# A Nanobody on a Basic Helical Face: Side-Chain Choices Across the Interface

## The starting design and how it sits

The target is a DUF5659 domain-containing protein from Bacteria, and the binder is a nanobody, a single antibody domain that makes contact mainly through three loops, CDR1 to CDR3. Every structure and every binding effect described here was computed, not measured, and whether any of these designs really binds is unknown.

Target sequence: MERAKEFTTSDLYLTSAISILLKIKPDFIVKNNRTLFVFQVSNDLYQAMSDFNSGVAINAYDFSQMIKRMRSEMITRRDMKNNNGRH

Starting binder sequence: QVQLVESGGGLVQVGGSLRLSCVVSGSISSSNFLGWYRQAPGKRREMVADILSSGFAYYAGSVKGRFTISRDNAKKTSYLQMNNVKPEDTGVYYCRLFDSSVYWGQGTQVTVSS

Predicted starting complex, target first:
């Protein structure tokens, strides 16, 4: 039996591009006071990463807003972990 | 002052459907995300779906293909169509607005029964 594999990255731009291309949010983990982005490994994930690396066209407005959104989530998740929900 | 009001929660049978609505009042930026989050007892509030003012939508993996988020910019309303609901979908559902600030609704209870 094989467990689902996960891809983990700290790359905000890659994460934002994957989320747009696949229409899916990452999971988030906090490790060593840093938020990491997690996706399940799939052929679609590899294709999205390849497309991004090859300069695929992405709506600039959507990409810029997704980056803003993911950065906000990254900070919020780290702060919640550090403050143990005090905020 | 920005306010978010959810409606449409309630009891739904496994495999059934439910539609949630969120109406935003007040002045908001033309660039924003309207989203739906949920919280089950003893768990953290988690994002379910988000939709940009452009209409671009994305989802948590656990609901993709079952839930659809949409918005009507003229009515300042977002909708969450929940289809093929599962017991795991039980929780309080919160509407969320993200522009330069974060605003939350009061939440609406969704309970999935067998």
């Amino acid at each position: 039996m094989e467990r689902a594999k996960e891809f983990t990255t700290s790359d905000l731009y890659l994460t934002s591009a994957i989320s747009i291309l696949l229409k899916i949010k990452p999971d988030f983990i906090v490790k060593n006071n840093r938020t990491l982005f997690v996706f399940q490994v799939s052929n679609d994930l590899y294709q999205a990463m390849s497309d991004f690396n090859s300069g695929v066209a992405i709506n600039a407005y959507d990409f810029s807003q997704m980056i803003k959104r993911m950065r906000s989530e990254m900070i919020t998740r780290r702060d919640m972990k550090n403050n143990n929900g005090r905020h | 002052q920005v306010q978010l009001v959810e409606s449409g929660g309630g009891l739904v049978q496994v495999g059934g459907s439910l539609r949630l609505s969120c109406v935003v009042s007040g002045s908001i930026s033309s660039s924003n995300f309207l989203g739906w989050y949920r919280q089950a007892p003893g768990k953290r509030r988690e994002m379910v779906a988000d939709i940009l003012s452009s209409g671009f939508a994305y989802y948590a993996g656990s609901v993709k293909g079952r839930f659809t988020i949409s918005r009507d910019n003229a009515k300042k309303t977002s909708y969450l169509q929940m289809n093929n609901v599962k017991p795991e979908d039980t929780g309080v559902y919160y509407c969320r607005l993200f522009d330069s600030s974060v605003y939350w609704g009061q939440g609406t209870q969704v309970t999935v029964s067998s």

Residues are numbered sequentially along each chain, not by an antibody numbering scheme.

The target's site combines helical residues (S19, I20 and L22, then Y61, D62, Q65, M66, R69, M70 and E73) with a loop, K23 to K25. It offers greasy patches around I20, I24 and M66, polar groups at Y61 and D62, and much positive charge from K23, K25, K68 and R69.

In the starting model, the binder's CDR2 does most of the work. D50 forms a salt bridge with the target's R69, L52 lies against D62 and Q65, and S53 and S54 hydrogen-bond to Y61 and D62 respectively. F56 and Y58 cover the greasy and lysine-rich parts of the site, while the backbone of Y59 pairs with that of K23 and K25. From CDR1, S31 hydrogen-bonds to Y61 and F33 sits on Q65 and R69. From CDR3, F98 rests on K68, R69 and S72, while R96 places a positive charge close to the equally positive R69.

## The CDR2 strand along the K23–K25 loop

The first design carried the mutation Y59H. In the starting model, Y59 met the target's K23 and K25 through backbone-to-backbone hydrogen bonds, with no notable side-chain contact. The design ranked far worse, and the starting design remained the running best. The model gave no dependable placement for H59, so its new contacts cannot be read. A side chain can disturb a strand even when the strand's recorded bonds are all backbone, which may be what happened here.

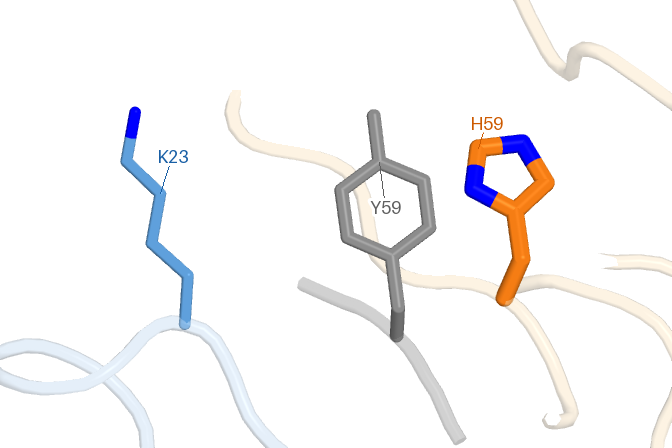
Y59H in close-up, with the old side chain in gray, the new one in orange and the target's K23 in blue. Each close-up shows one of several predicted models, with close polar atoms joined by dashes; the text goes by what most predictions agree on, which may be fewer bonds.

The next design paired F33W in CDR1 with Y58F in CDR2. F33 had lain against the target's Q65 and R69, and Y58 against K23, I24, K25 and M66. Together the mutations were predicted to be strongly deleterious, and the running best did not change. Neither new side chain could be placed reliably. Y58F removes only a hydroxyl group and F33W adds bulk, but the pair does not show which change mattered.

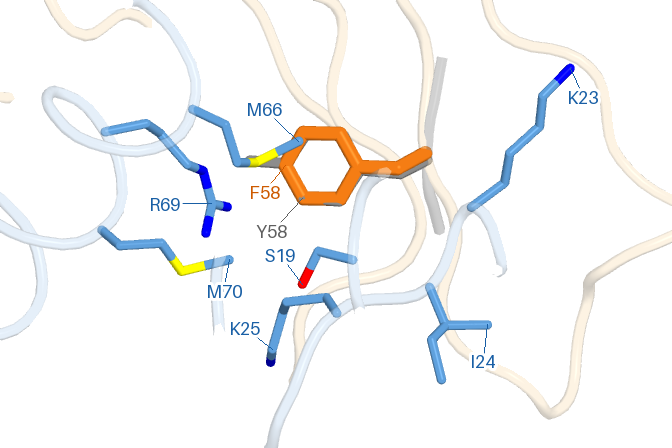
The Y58F half of the pair, near the target's K23, I24, K25 and M66.

Y58A then tested the same CDR2 position alone, replacing the large ring that covered K23, I24, K25 and M66 with a single methyl group. Predicted binding was greatly reduced, and the starting design stayed in place as the running best. No trustworthy arrangement emerged for the variant. The likely reason is the loss of most of the side chain's contact surface.

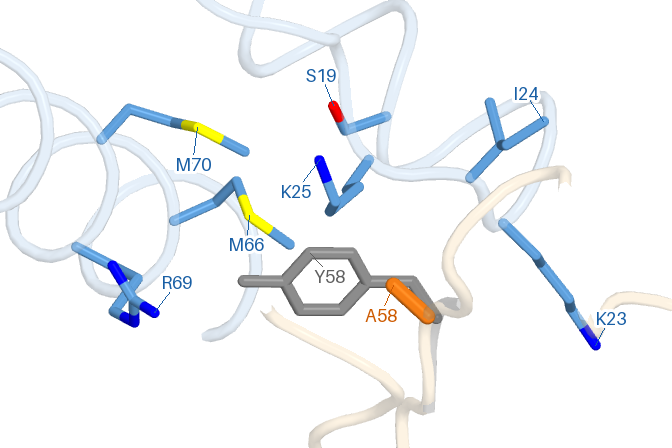
Y58A laid onto the earlier design's pose, beside the target's K23, I24, K25 and M66.

## The helix face at D62, Q65 and M66

L52F changed a CDR2 leucine that sat against the target's D62 and Q65. This design came out far ahead in the prediction and became the running best. F52 kept both of those neighbors and added M66. Elsewhere, the binder's F33 gained contact with K68, while F98 lost its contact with R69. A plausible reason is that the larger aromatic ring covers more of this face, including the greasy side chain of M66.

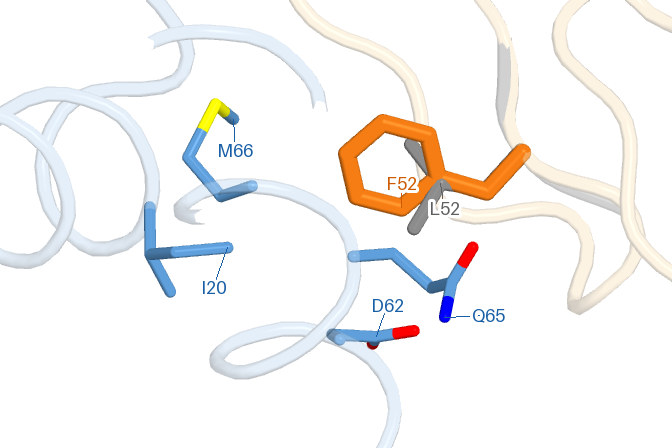
L52F in close-up against the target's D62, Q65 and M66.

## The K23 edge and the outer contacts

Y59W returned to the CDR2 strand, now in the F52 background, where the backbone of Y59 still paired with K23 and K25. The mutation was predicted to impair binding, so the running best was kept. W59 retained the backbone hydrogen bonds and even placed its side chain against K23. The added contact therefore does not explain the result; the extra bulk may carry a cost that the contacts do not show.

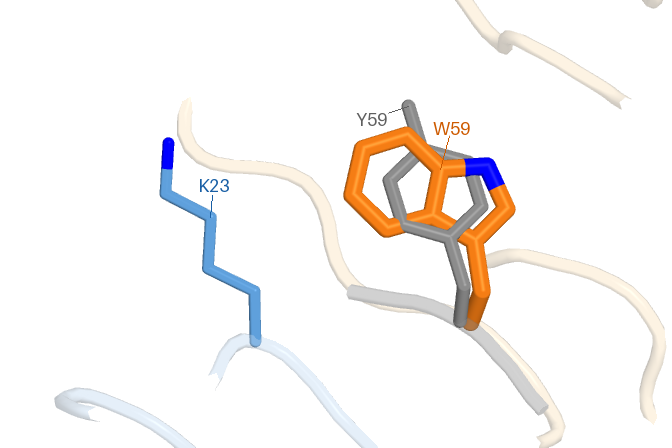
Y59W in close-up beside the target's K23.

The following design combined A57Q in CDR2 with F98H in CDR3. A57 had only grazed the target's K23, and F98 had only a marginal contact with S72. The pair ranked worse, leaving the running best as it was. Q57 still only grazed K23, H98 had no steady contact with the target, and F33 lost its hold on K68. That lost contact may have contributed, but the result cannot be assigned to either mutation.

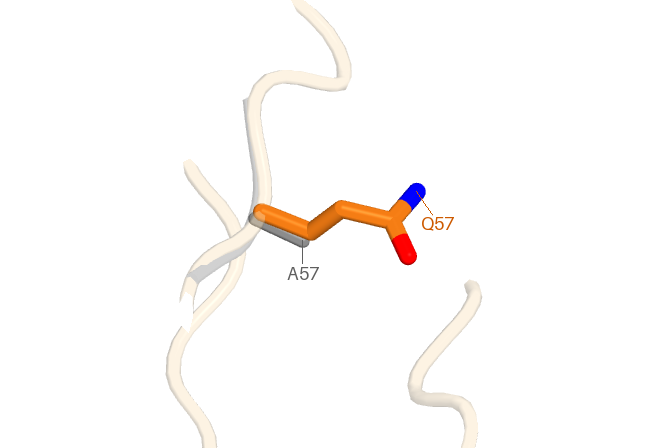
The A57Q half of the pair, where no target residue is close enough to be drawn.

## The CDR2 core over the loop and helices

Y58H replaced the tyrosine that, in the running best, spanned the target's K23, I24, K25, M66 and M70. The design fell far behind in the prediction and was not carried forward. The model reached no settled position for H58. Histidine is aromatic but smaller and more polar than tyrosine, so it may cover this partly greasy, partly basic surface less well.

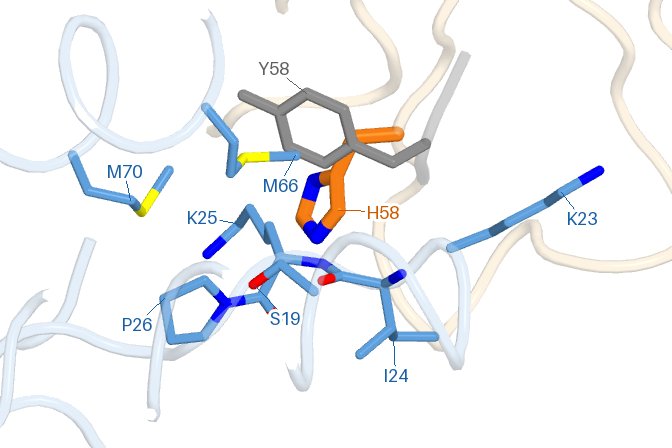
Y58H laid onto the earlier design's pose, near the target's K23, I24, K25, M66 and M70.

With F56L, the CDR2 phenylalanine resting on the target's I20, K23 and D62 became leucine. This was predicted to be highly deleterious, and the running best stood. No reliable contacts could be assigned to L56. Leucine is still hydrophobic, so greasiness alone does not seem to be enough; the size and flat aromatic surface of phenylalanine probably matter too.

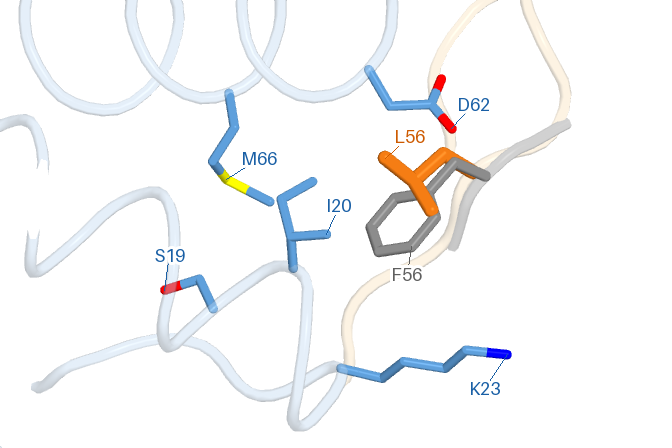
F56L laid onto the earlier design's pose, around the target's I20, K23 and D62.

F52I altered the newly introduced phenylalanine, which sat on the target's D62, Q65 and M66. Predicted binding was greatly reduced, and F52 was retained. The variant had no dependable pose from which to read new contacts. Isoleucine is hydrophobic but lacks the aromatic ring and its reach, which agrees with the earlier gain from leucine to phenylalanine.

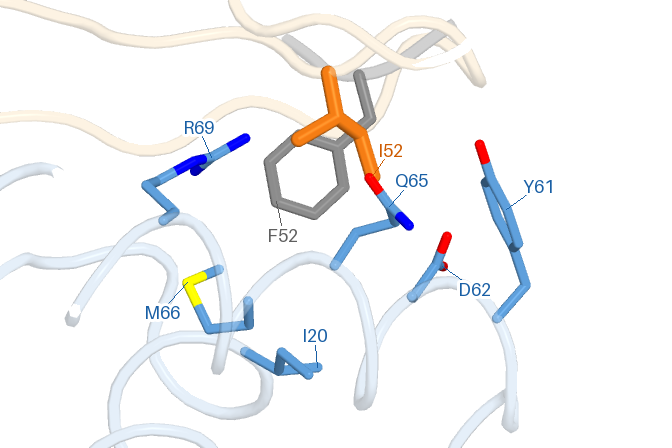
F52I in close-up near the target's D62, Q65 and M66.

D50Y exchanged the CDR2 aspartate that formed a salt bridge with the target's R69 for a large, neutral tyrosine. The design ranked far worse, and D50 was kept in the running best. Y50 could not be located with any assurance. Loss of the negative charge opposite R69 is the simplest explanation.

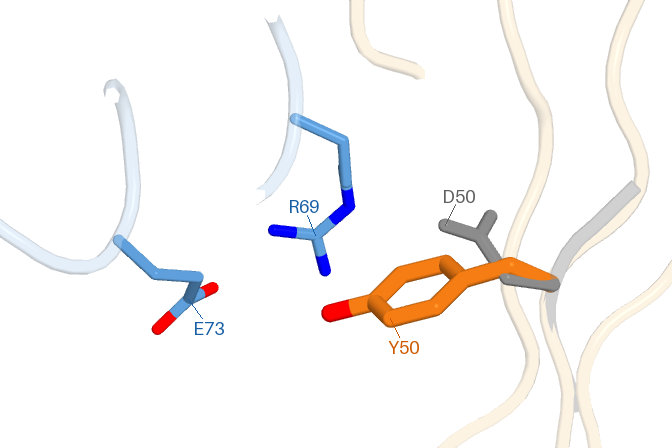
D50Y laid onto the earlier design's pose, with the target's R69 and E73.

Next came S54G together with Y58V. S54 had touched the target's Y61 and hydrogen-bonded to D62, while Y58 had covered K23, I24, K25, M66 and M70. Predicted binding dropped sharply, and both original residues stayed. The model offered no firm placement for either replacement. The pair removes a hydroxyl group at one position and an aromatic ring at the other, and their effects cannot be separated.

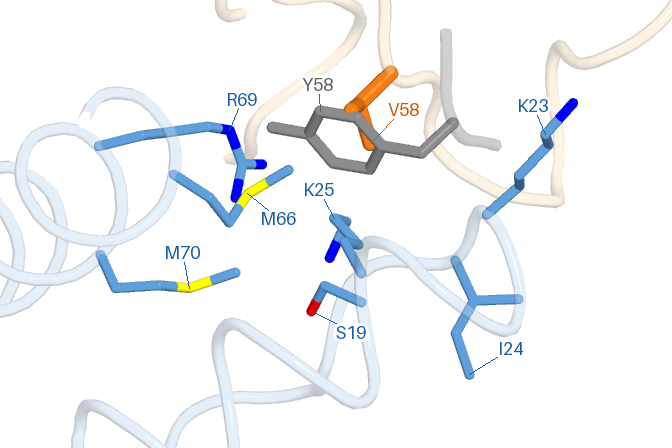
The Y58V half of the pair, near the target's K23, I24, K25, M66 and M70.

## The CDR3 tip near K68, R69 and S72

F98D replaced a CDR3 phenylalanine whose remaining contact, a slight one, was with the target's S72. The mutation was predicted to be beneficial, and the design became the new running best. D98 made no steady contact with the target, so the contacts do not explain the gain. One possible reason is longer-range attraction between the new negative charge and the positive K68 and R69 nearby.

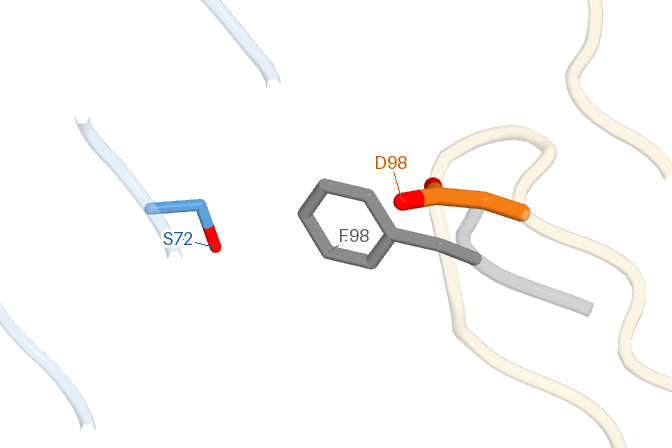
F98D in close-up near the target's S72.

## The CDR2 turn beside K23 and Y61

A57N placed a larger, polar side chain where alanine had brushed against the target's K23. The design came out behind in the prediction, and the running best remained unchanged. N57 still only brushed K23. Nearby, S53 gained a hydrogen bond to Y61 and F56 gained contact with M66, but Y58 lost contact with I24. The contacts point both ways and do not settle the cause.

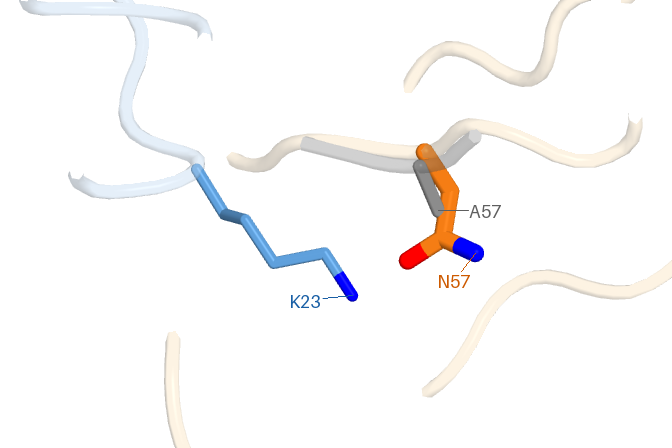
A57N in close-up beside the target's K23.

Another design joined S53T to Y58W. S53 had made only a marginal contact with the target's Y61, and Y58 had covered K23, I24, K25, M66 and M70. The combination was predicted to impair binding, so neither mutation was adopted. T53 still barely met Y61, whereas W58 kept its predecessor's contacts and added S19 and R69, and F56 gained M66. More contact did not bring a better rank, and the pair leaves the source of the penalty open.

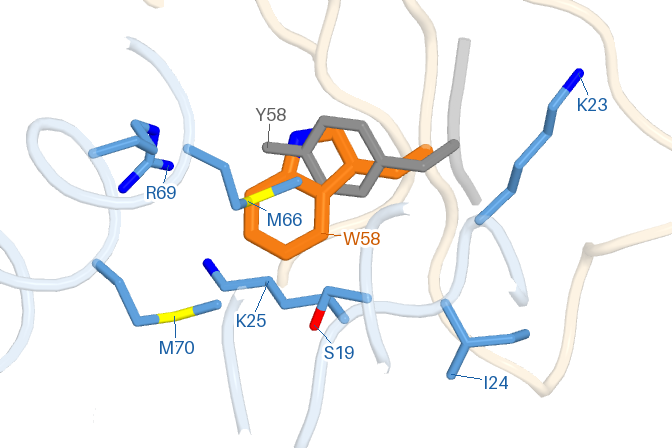
The Y58W half of the pair, near the target's S19, K23, I24, M66 and R69.

A57P put a rigid ring at the position that skimmed the target's K23. It ranked worse than the running best, which was kept. P57 made the same slight contact, and S53 gained a hydrogen bond to Y61. Against that, F33 lost K68, R44 lost H87 and Y58 lost I24. Proline's rigidity may have shifted the loop enough to weaken these neighbors.

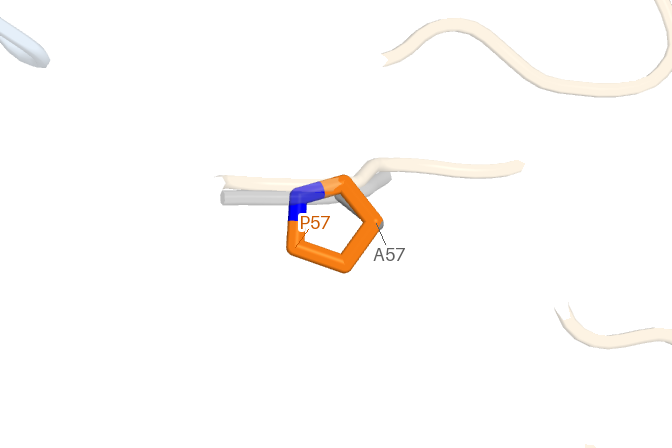
A57P in close-up, where no target residue is close enough to be drawn.

## CDR1 and CDR3 facing the basic helix

F33D in CDR1 was joined by S100N in CDR3. F33 had lain against the target's Q65, K68 and R69, while S100 had no steady contact with the target. Predicted binding was improved, and the double mutant became the running best. D33 retained only a slight contact with Q65, and N100 still had no steady one. Around them, S31 packed against Y61, S53 hydrogen-bonded to Y61 and Y37 hydrogen-bonded to E73, while R44 lost H87. A negative charge near K68 and R69 may help, but the model shows no salt bridge from D33, and S100N cannot be excluded as a contributor.

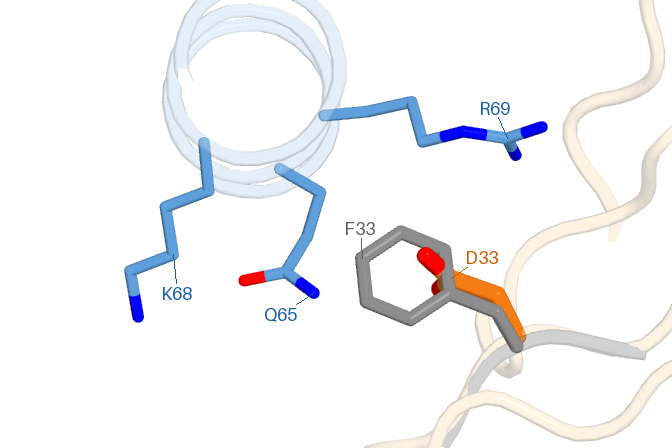
The F33D half of the pair, near the target's Q65, K68 and R69.

## The CDR2 turn in the new background

A57G removed the small methyl group that had lightly touched the target's K23. It was predicted to be neutral, ranking about level with the running best, which was retained. G57 kept the same faint contact, although S31 lost its packing on Y61 and Y37 its hydrogen bond to E73. With so little side chain at stake, a small effect is unsurprising.

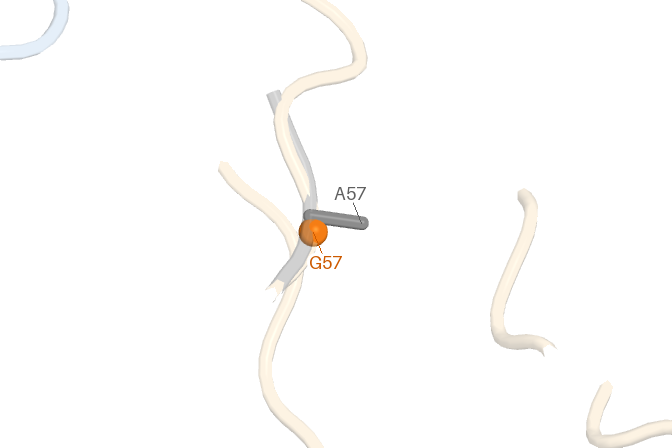
A57G in close-up, where no target residue is close enough to be drawn.

S53Y and Y59L were then tried together. S53 hydrogen-bonded to the target's Y61, and the backbone of Y59 paired with K23 and K25. The design ranked worse, and the running best held its place. Y53 lost the hydrogen bond and only skimmed Y61, while L59 preserved the backbone pairing. The side chain of K64 also gave up its packing on K23 for a hydrogen bond to the backbone of L22. The lost bond to Y61 may matter, but the two mutations cannot be judged separately.

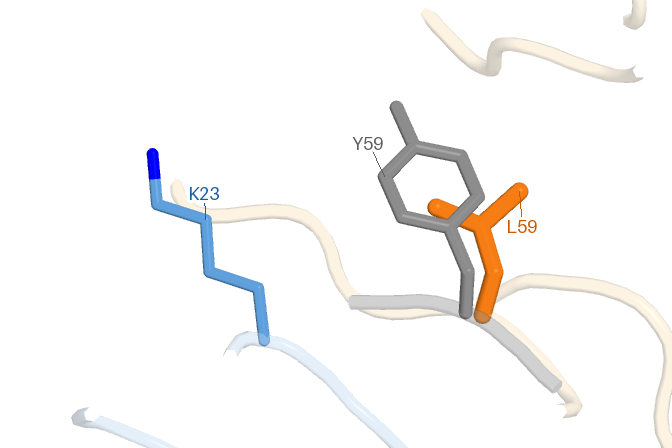
The Y59L half of the pair, beside the target's K23.

S54Y enlarged a serine that touched the target's Y61 and hydrogen-bonded to D62. Predicted binding was reduced, and S54 was kept. Y54 still packed against Y61 but no longer bonded to D62, and S31 lost its packing on Y61. The missing hydrogen bond is a likely reason.

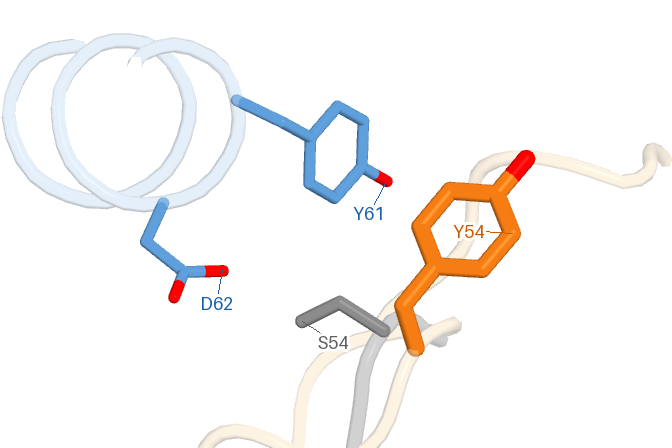
S54Y in close-up with the target's Y61 and D62.

## The finished interface

The overall best was the design carrying L52F, F98D, F33D and S100N. It ranked far better than the starting design.

Final binder sequence: QVQLVESGGGLVQVGGSLRLSCVVSGSISSSNDLGWYRQAPGKRREMVADIFSSGFAYYAGSVKGRFTISRDNAKKTSYLQMNNVKPEDTGVYYCRLDDNSVYWGQGTQVTVSS

In its model, the binder's D50 keeps the salt bridge with the target's R69, and F52 covers D62, Q65 and M66. F56 rests on I20, K23 and D62, and Y58 spans K23, I24, K25 and M66 while also hydrogen-bonding to R69. S31, S53 and S54 gather around Y61, with S54 also bonded to D62. Y37 hydrogen-bonds to R69 and E73. The backbone of Y59 still pairs with K23 and K25. R96 remains an unresolved drawback, its positive charge close to that of R69.

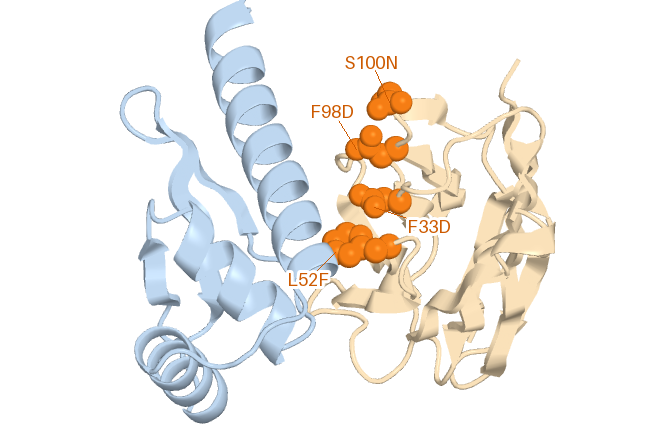
The whole final complex, with the target in pale blue, the binder in pale orange and the side chains that differ from the start shown as orange spheres.

## What this target wants from a binder

The predictions favor a CDR2 that supplies broad aromatic surfaces, a well-placed negative charge and small polar groups. Position 52 favors phenylalanine over both leucine and isoleucine, against D62, Q65 and M66. Position 56 also favors phenylalanine over leucine. At position 58, tyrosine is the predicted choice: alanine and histidine each ranked far worse alone. Phenylalanine, valine and tryptophan also accompanied losses, but only in pairs, so their separate effects remain uncertain.

Position 50 needs a negative charge facing R69. Negative charge also appears useful around K68 and R69 more broadly: F98D ranked better alone, and F33D did so alongside S100N, though neither aspartate forms a recorded salt bridge.

Near Y61 and D62, serine suits position 54 better than tyrosine, and serine is the safer choice at 53, where the alternatives were tested only in pairs. Position 57 favors a small residue: glycine matched alanine, while asparagine and proline ranked worse. Position 59 favors tyrosine over histidine and tryptophan, even though its recorded bonds come from the backbone.

What the predictions advise against is trimming the aromatic residues at 52, 56 and 58, neutralizing D50, or adding bulk at 54 and 57. They also caution against judging a mutation by contact alone: W59 gained a contact and ranked worse, while D98 lost one and ranked better.